The target is a helix-turn-helix protein from Rhodobacterales.

Target sequence: MDVFSNAAQPSGMKKLVAAAILSPEMHPDRVGERITAIRETLSMTKAAFADSIALDRSTLTKVEAGTKGLDIAMGAKIADLYGIGLDFIYRGILSDAPLEIRAALAENMHAARTAKVAARLAPKEH

Starting minibinder sequence: NDDDDLDAETMDRIARLARRYVIARADGDEEEAERVLDELGLDDMSYEQFSYLISAYIYFYKRILQ

Co-folded model of the target and the binder:
Amino acid sequence: MDVFSNAAQPSGMKKLVAAAILSPEMHPDRVGERITAIRETLSMTKAAFADSIALDRSTLTKVEAGTKGLDIAMGAKIADLYGIGLDFIYRGILSDAPLEIRAALAENMHAARTAKVAARLAPKEH
Amino acid sequence: NDDDDLDAETMDRIARLARRYVIARADGDEEEAERVLDELGLDDMSYEQFSYLISAYIYFYKRILQ
């Protein structure tokens, strides 16, 4: 269900902009998968990655899990430091990432999503 | 109402604050940047409002900081 479909008489232009803004790709769960993908593509531990952007490791864990949104200040630091564009980080637009790492990012995003789905469906075992 | 979470007034407010934030960063004005984040009320934003904030921020970031 599209949240903007509930708006009283939206203009055509505002409705189109609003629908683009509410892309599922901007949901914290999806952003977190891309942050994991970035970190793994860079071959960094959570500790090293968090330190590089001056972020608590526990906060990074929450961001990657999708239980905390990525602050715009943190998004900016990642983009500045690693050259990975904000449209990739927040919107999933792979072409805003450097050409050389796009295949790895795509693979690691898929792996992160698959691991999350598998963890939700798997019973706990020893 | 949920429909009013992202009306024209709220969109204008978020866009103005996003622009102020990017300008504060460009000027190295950390105190103003923190004031803008406080005025935005990040913890109180709906998903729709936050999504719009991020879009506005990216627009101004590219225009002012890049």

Every structure and effect described here comes from computational prediction rather than measurement.

## Trial 1: S55Q/I58F

Problem: Is S55Q/I58F, in the binder's third helix, expected to enhance or reduce affinity?

Solution: It is expected to reduce it, so the starting design remains the baseline, the best design so far. Neither version is placed reliably on the target, so contacts cannot explain the loss.

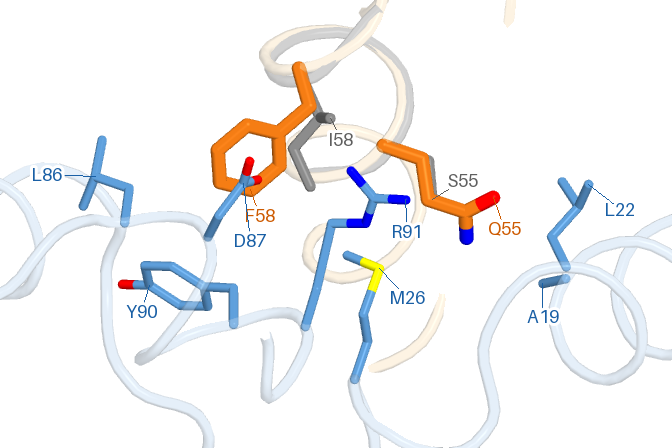
S55Q/I58F near target Met26, Leu86 and Arg91, with the old binder overlaid on the new pose, old side chains gray, new ones orange and target residues blue. Dashes in these pictures mark polar contacts in a single prediction; the discussion ignores those that don't recur across predictions.

## Trial 2: L6F/Y47F

Problem: In which direction does L6F/Y47F push predicted binding?

Solution: It stays about level, and the baseline stands. The edits enlarge a loop side chain and remove a hydroxyl from helix 3, but the binding arrangement remains uncertain.

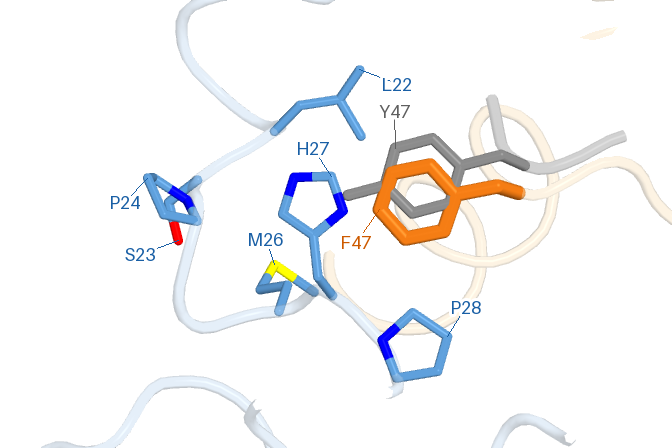
Y47F near target Leu22, Met26 and His27.

## Trial 3: D3T/Y57L

Problem: Can you tell how binding shifts, if at all, with D3T/Y57L?

Solution: It is predicted to shift downward, and both edits are dropped. A loop loses a charge and helix 3 loses an aromatic ring, but without a dependable model of either complex, the cause stays open.

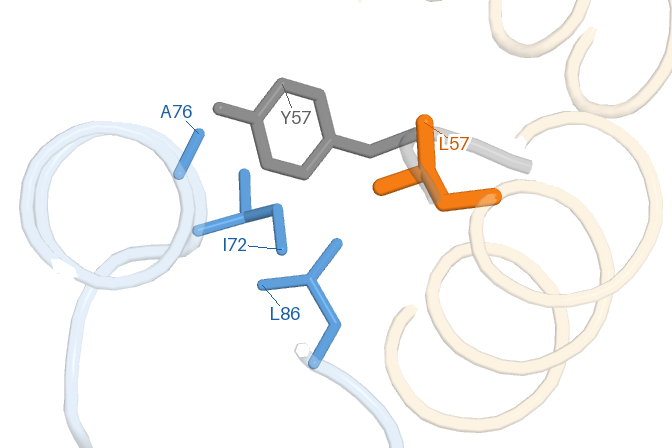
Y57L near target Ile72, Ala76 and Leu86.

## Trial 4: S55H

Problem: Does S55H favour or disfavour binding to the target?

Solution: In the prediction it does neither, so binder Ser55 stays. Trading a small hydroxyl group for an imidazole ring still leaves the binder without a well-defined position.

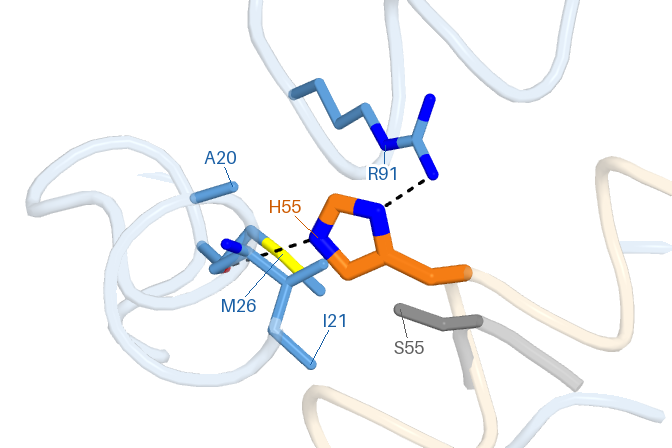
S55H near target Ile21, Met26 and Arg91.

## Trial 5: Y61R

Problem: Is the Y61R variant a poorer binder than the baseline?

Solution: No, it is predicted to bind better, and Y61R is carried forward. With tyrosine at this helix 3 position, the binder has no reliable placement. With arginine it settles, forming a salt bridge to target Asp80. The charge pair plausibly helps fix the helix in one orientation.

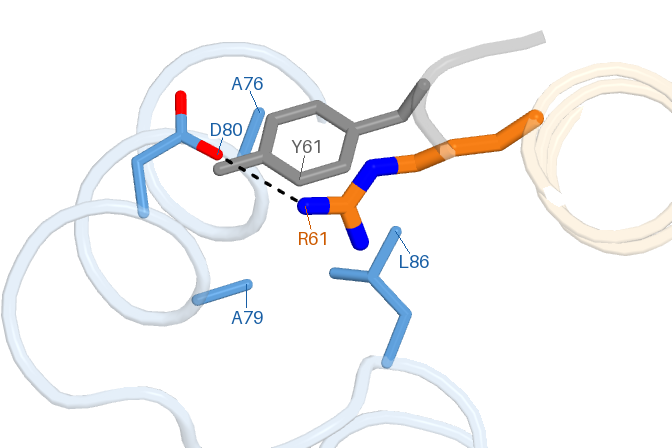
Y61R near target Ala76, Asp80 and Leu86.

## Trial 6: S55E

Problem: Does the S55E variant retain, exceed or fall short of the baseline's binding?

Solution: Its computed binding falls short, and the edit is dropped. Binder Ser55 hydrogen-bonds to target Arg91, so glutamate might seem a natural partner, yet the complex becomes uncertain. Perhaps the nearby nonpolar side chains make a charge costly to bury.

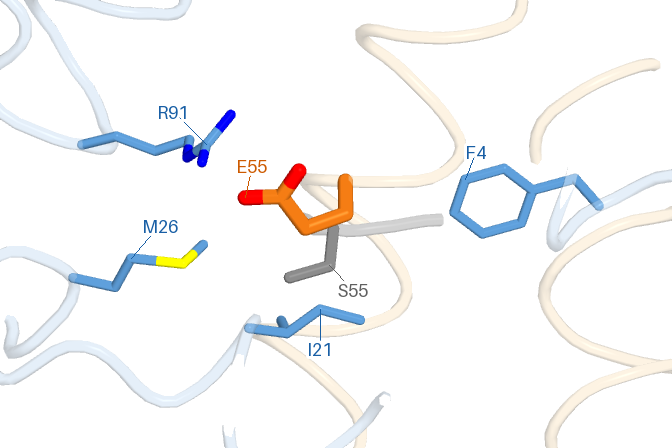
S55E near target Ile21, Met26 and Arg91.

## Trial 7: S55L

Problem: Should we expect S55L to enhance or reduce affinity?

Solution: It is expected to enhance it, and S55L joins the baseline. Leucine gives up serine's hydrogen bond to target Arg91 and instead rests against target Val17, Met26 and Arg91. The binder also shifts, bringing its Tyr21 onto target Ile72 and its Tyr47 onto target Ile21.

This patch seems to prefer a nonpolar side chain. That fits the lack of benefit from glutamate, histidine and glutamine, although the last two precede Y61R and glutamine comes with a second edit.

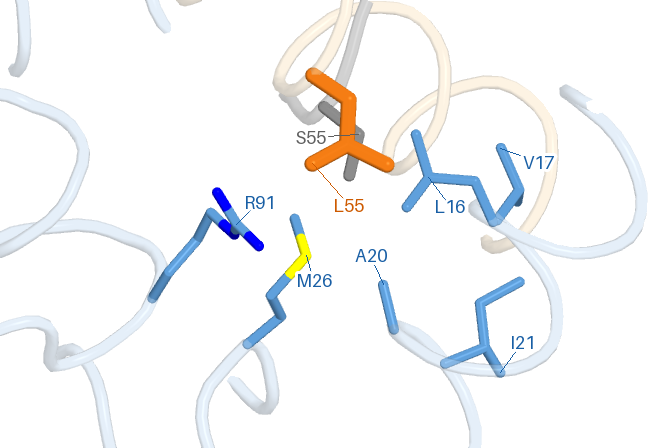
S55L near target Val17, Met26 and Arg91.

## Trial 8: L6K/E48D

Problem: Which way does L6K/E48D move binding?

Solution: Downward, according to the prediction, so the baseline holds. Binder Leu6 grazes target Lys14 and Val17 from its loop, whereas lysine finds no lasting contact. In helix 3, both glutamate and aspartate at position 48 lie against target Ile21. Putting a positive charge near target Lys14 may be the cost, but the edits are not tested separately.

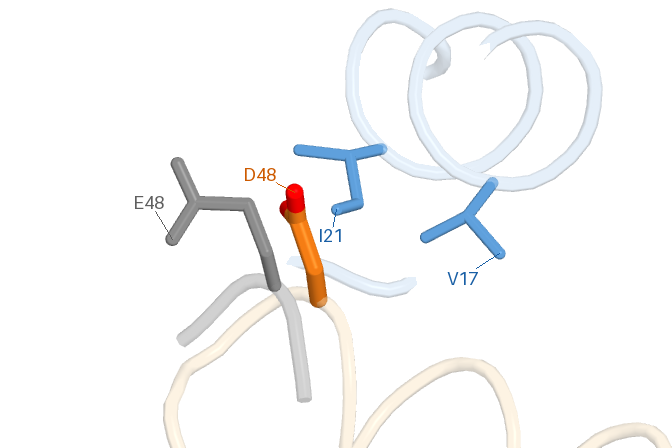
E48D near target Val17 and Ile21.

## Trial 9: A56M

Problem: How does binding shift, if at all, with A56M?

Solution: Modelled binding hardly shifts, and alanine stays. Both side chains meet target Phe4 from helix 3. Methionine reaches no new partner, which may be why its extra length adds nothing.

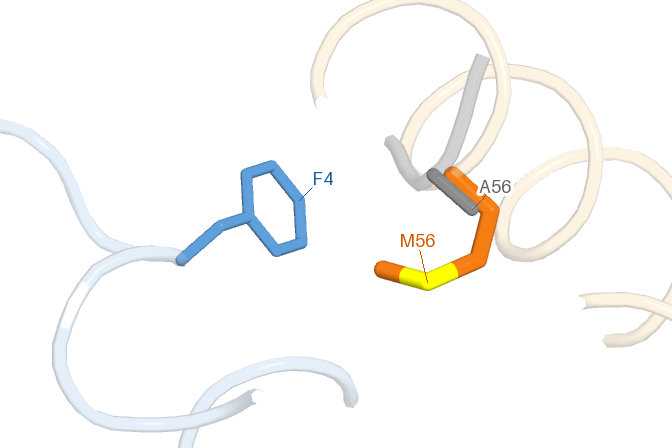
A56M beside target Phe4.

## Trial 10: I54G

Problem: Would you say I54G favours or disfavours binding?

Solution: It strongly disfavours predicted binding and is discarded. Binder Ile54 nestles against target Met26, Ile72 and Tyr90, and with glycine the binder can no longer be placed with confidence. Glycine removes that hydrophobic side chain and also tends to destabilize helices, so both effects may contribute.

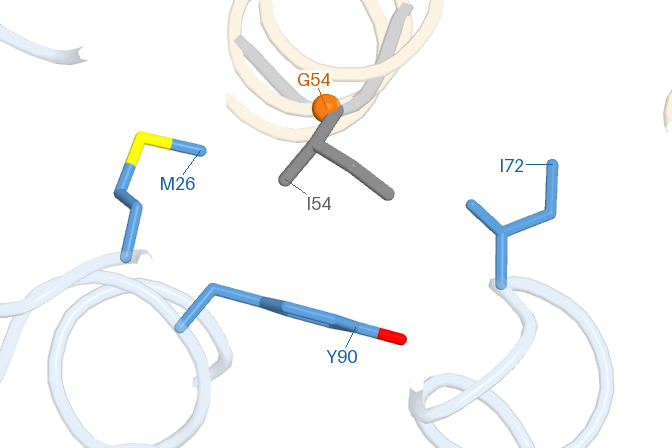
I54G, overlaid on the earlier design's pose, near target Met26, Ile72 and Tyr90.

## Trial 11: Y21L/R63E

Problem: Does Y21L/R63E make a poorer binder than the baseline?

Solution: No, it is predicted to make a far better one, and both edits are kept. In helix 1, binder Tyr21 lies against target Ile72, which leucine only brushes. In helix 3, binder Arg63 skims target Asp2, while glutamate has no stable partner. Elsewhere, binder Leu37 in helix 2 gains contact with target Ala73.

The smaller residue at position 21 might let helix 2 approach, but the contacts do not readily explain so large a gain, and neither edit can take sole credit.

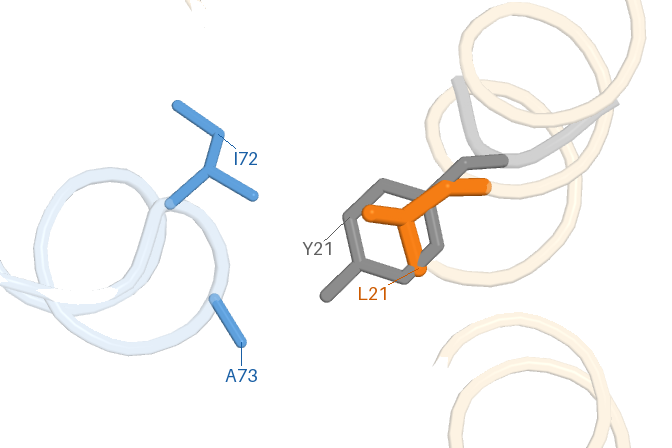
Y21L near target Ile72 and Ala73.

## Trial 12: D5Q/A56F

Problem: Does D5Q/A56F match, exceed or fall short of the baseline's binding?

Solution: It falls far short in the prediction, and neither edit is kept. In the baseline, the binder's loop residue Asp5 has no regular target partner, and its Ala56 touches target Phe4. The variant loses a reliable placement. A rigid ring may crowd a spot that tolerates flexible methionine, though D5Q could also contribute.

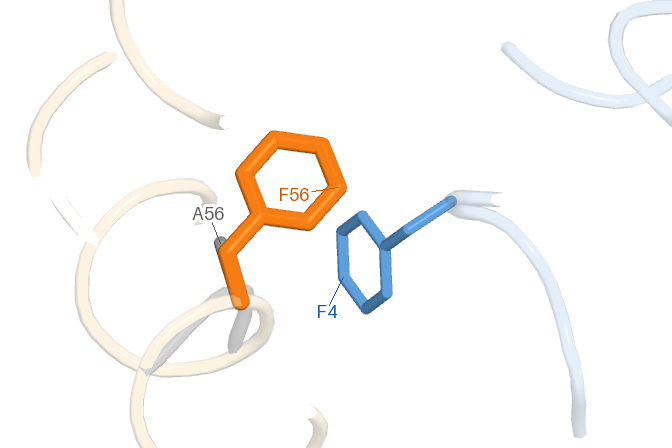
A56F, overlaid on the earlier design's pose, beside target Phe4.

## Trial 13: F50E/S51V

Problem: Is F50E/S51V, in helix 3, expected to be affinity-enhancing or affinity-reducing?

Solution: It is expected to be enhancing, and both edits enter the baseline. Binder Phe50 leans on target Asp71, whereas glutamate only grazes target Leu70 and Asp71. Binder Ser51 meets target Ile21, and valine extends that contact to target Val17 and Met26. Meanwhile, binder Met11 gains target Pro10, and binder Leu55 loses target Met26.

Valine plausibly fills this hydrophobic patch better than serine, but its contribution is not isolated.

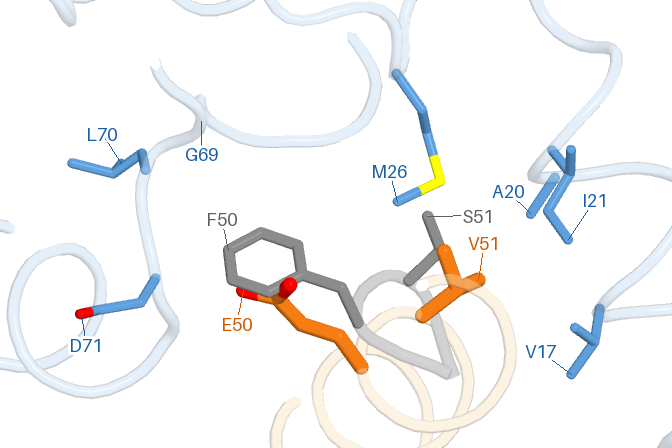
F50E/S51V near target Val17, Ile21, Met26, Leu70 and Asp71.

## Trial 14: D4Q/A8W

Problem: In which direction does D4Q/A8W push binding?

Solution: Computed binding stays roughly put, and the baseline is unchanged. Glutamine loses the salt bridge from the binder's loop residue Asp4 to target Lys14. In helix 1, tryptophan rests on target Pro10, which alanine scarcely reaches. Binder Ala56 also loses contact with target Phe4. These changes may cancel, or each may matter little.

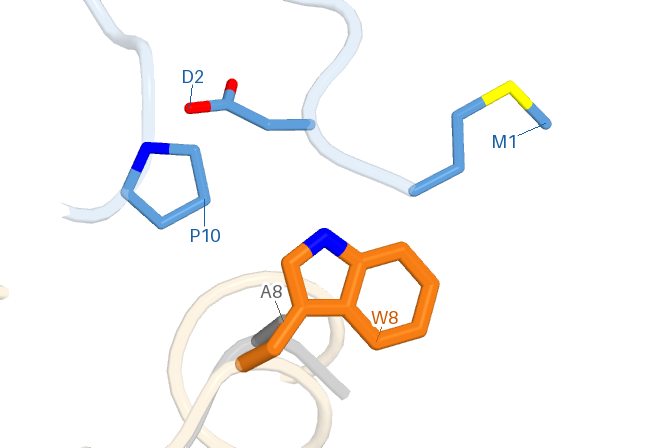
A8W near target Met1, Asp2 and Pro10.

## Trial 15: R25V

Problem: Can you say how binding shifts, if at all, with R25V?

Solution: Predicted binding shifts downward, so arginine stays. From helix 1, binder Arg25 lies along target Ala76 and Lys77 and forms a salt bridge with target Asp80. Valine just brushes Ala76 and Asp80. Binder Val51 also loses target Ile21, while binder Tyr47 gains a hydrogen bond to the backbone of target His27 and binder Leu55 regains target Met26. Those gains apparently cannot replace arginine's reach and charge.

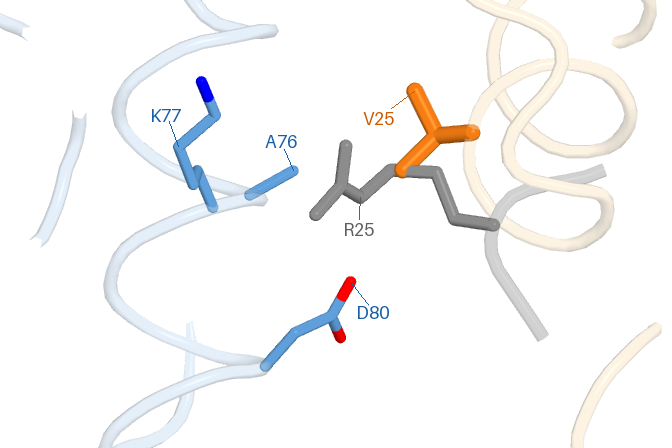
R25V near target Ala76, Lys77 and Asp80.

## Trial 16: A8P

Problem: Does A8P favour or disfavour binding?

Solution: It is predicted to do neither and is not kept. Proline makes fuller contact with target Pro10 than alanine does, as tryptophan also does without a net gain. Extra contact from position 8 therefore seems to count for little.

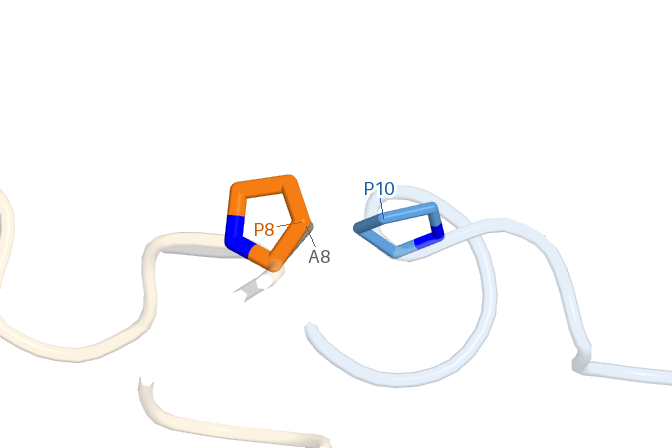
A8P beside target Pro10.

## What this target wants from a binder

The best design carries Y21L/F50E/S51V/S55L/Y61R/R63E and is predicted to bind far better than the starting design, with a confidently modelled interface.

Final sequence: NDDDDLDAETMDRIARLARRLVIARADGDEEEAERVLDELGLDDMSYEQEVYLILAYIYFRKEILQ

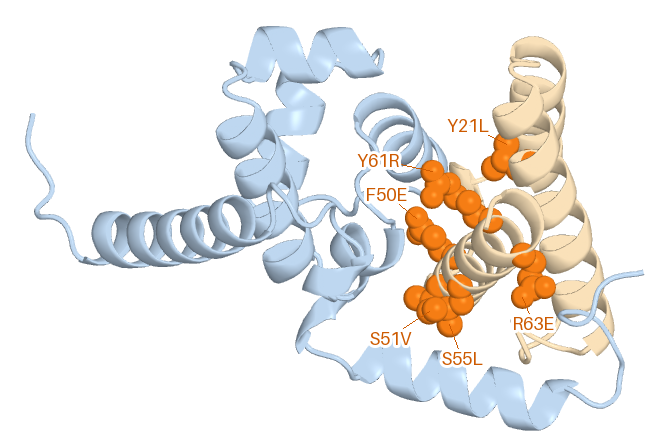
The whole final complex, with the target pale blue, the binder pale orange and side chains that differ from the start as orange spheres.

The predictions favour a hydrophobic face on binder helix 3. Ile54 meets target Met26, Ile72 and Tyr90, while Val51 and Leu55 cover the patch around target Val17. Medium-sized aliphatic side chains suit this face, with single edits supporting positions 54 and 55. Around them, binder Tyr52, Tyr59 and Phe60 contact target Phe4, and binder Tyr57 and Ile58 contact target Leu86, though none is tested alone.

They also favour long, positive side chains at binder positions 25 and 61, where both arginines pair with target Asp80. Y21L/R63E and F50E/S51V are supported only as pairs, and extra bulk at binder position 8 brings no evident benefit.

The predictions argue against glycine at binder position 54, glutamate at 55 and valine at 25. Less certainly, because each comes with another edit, they also argue against phenylalanine at 56 and lysine at 6.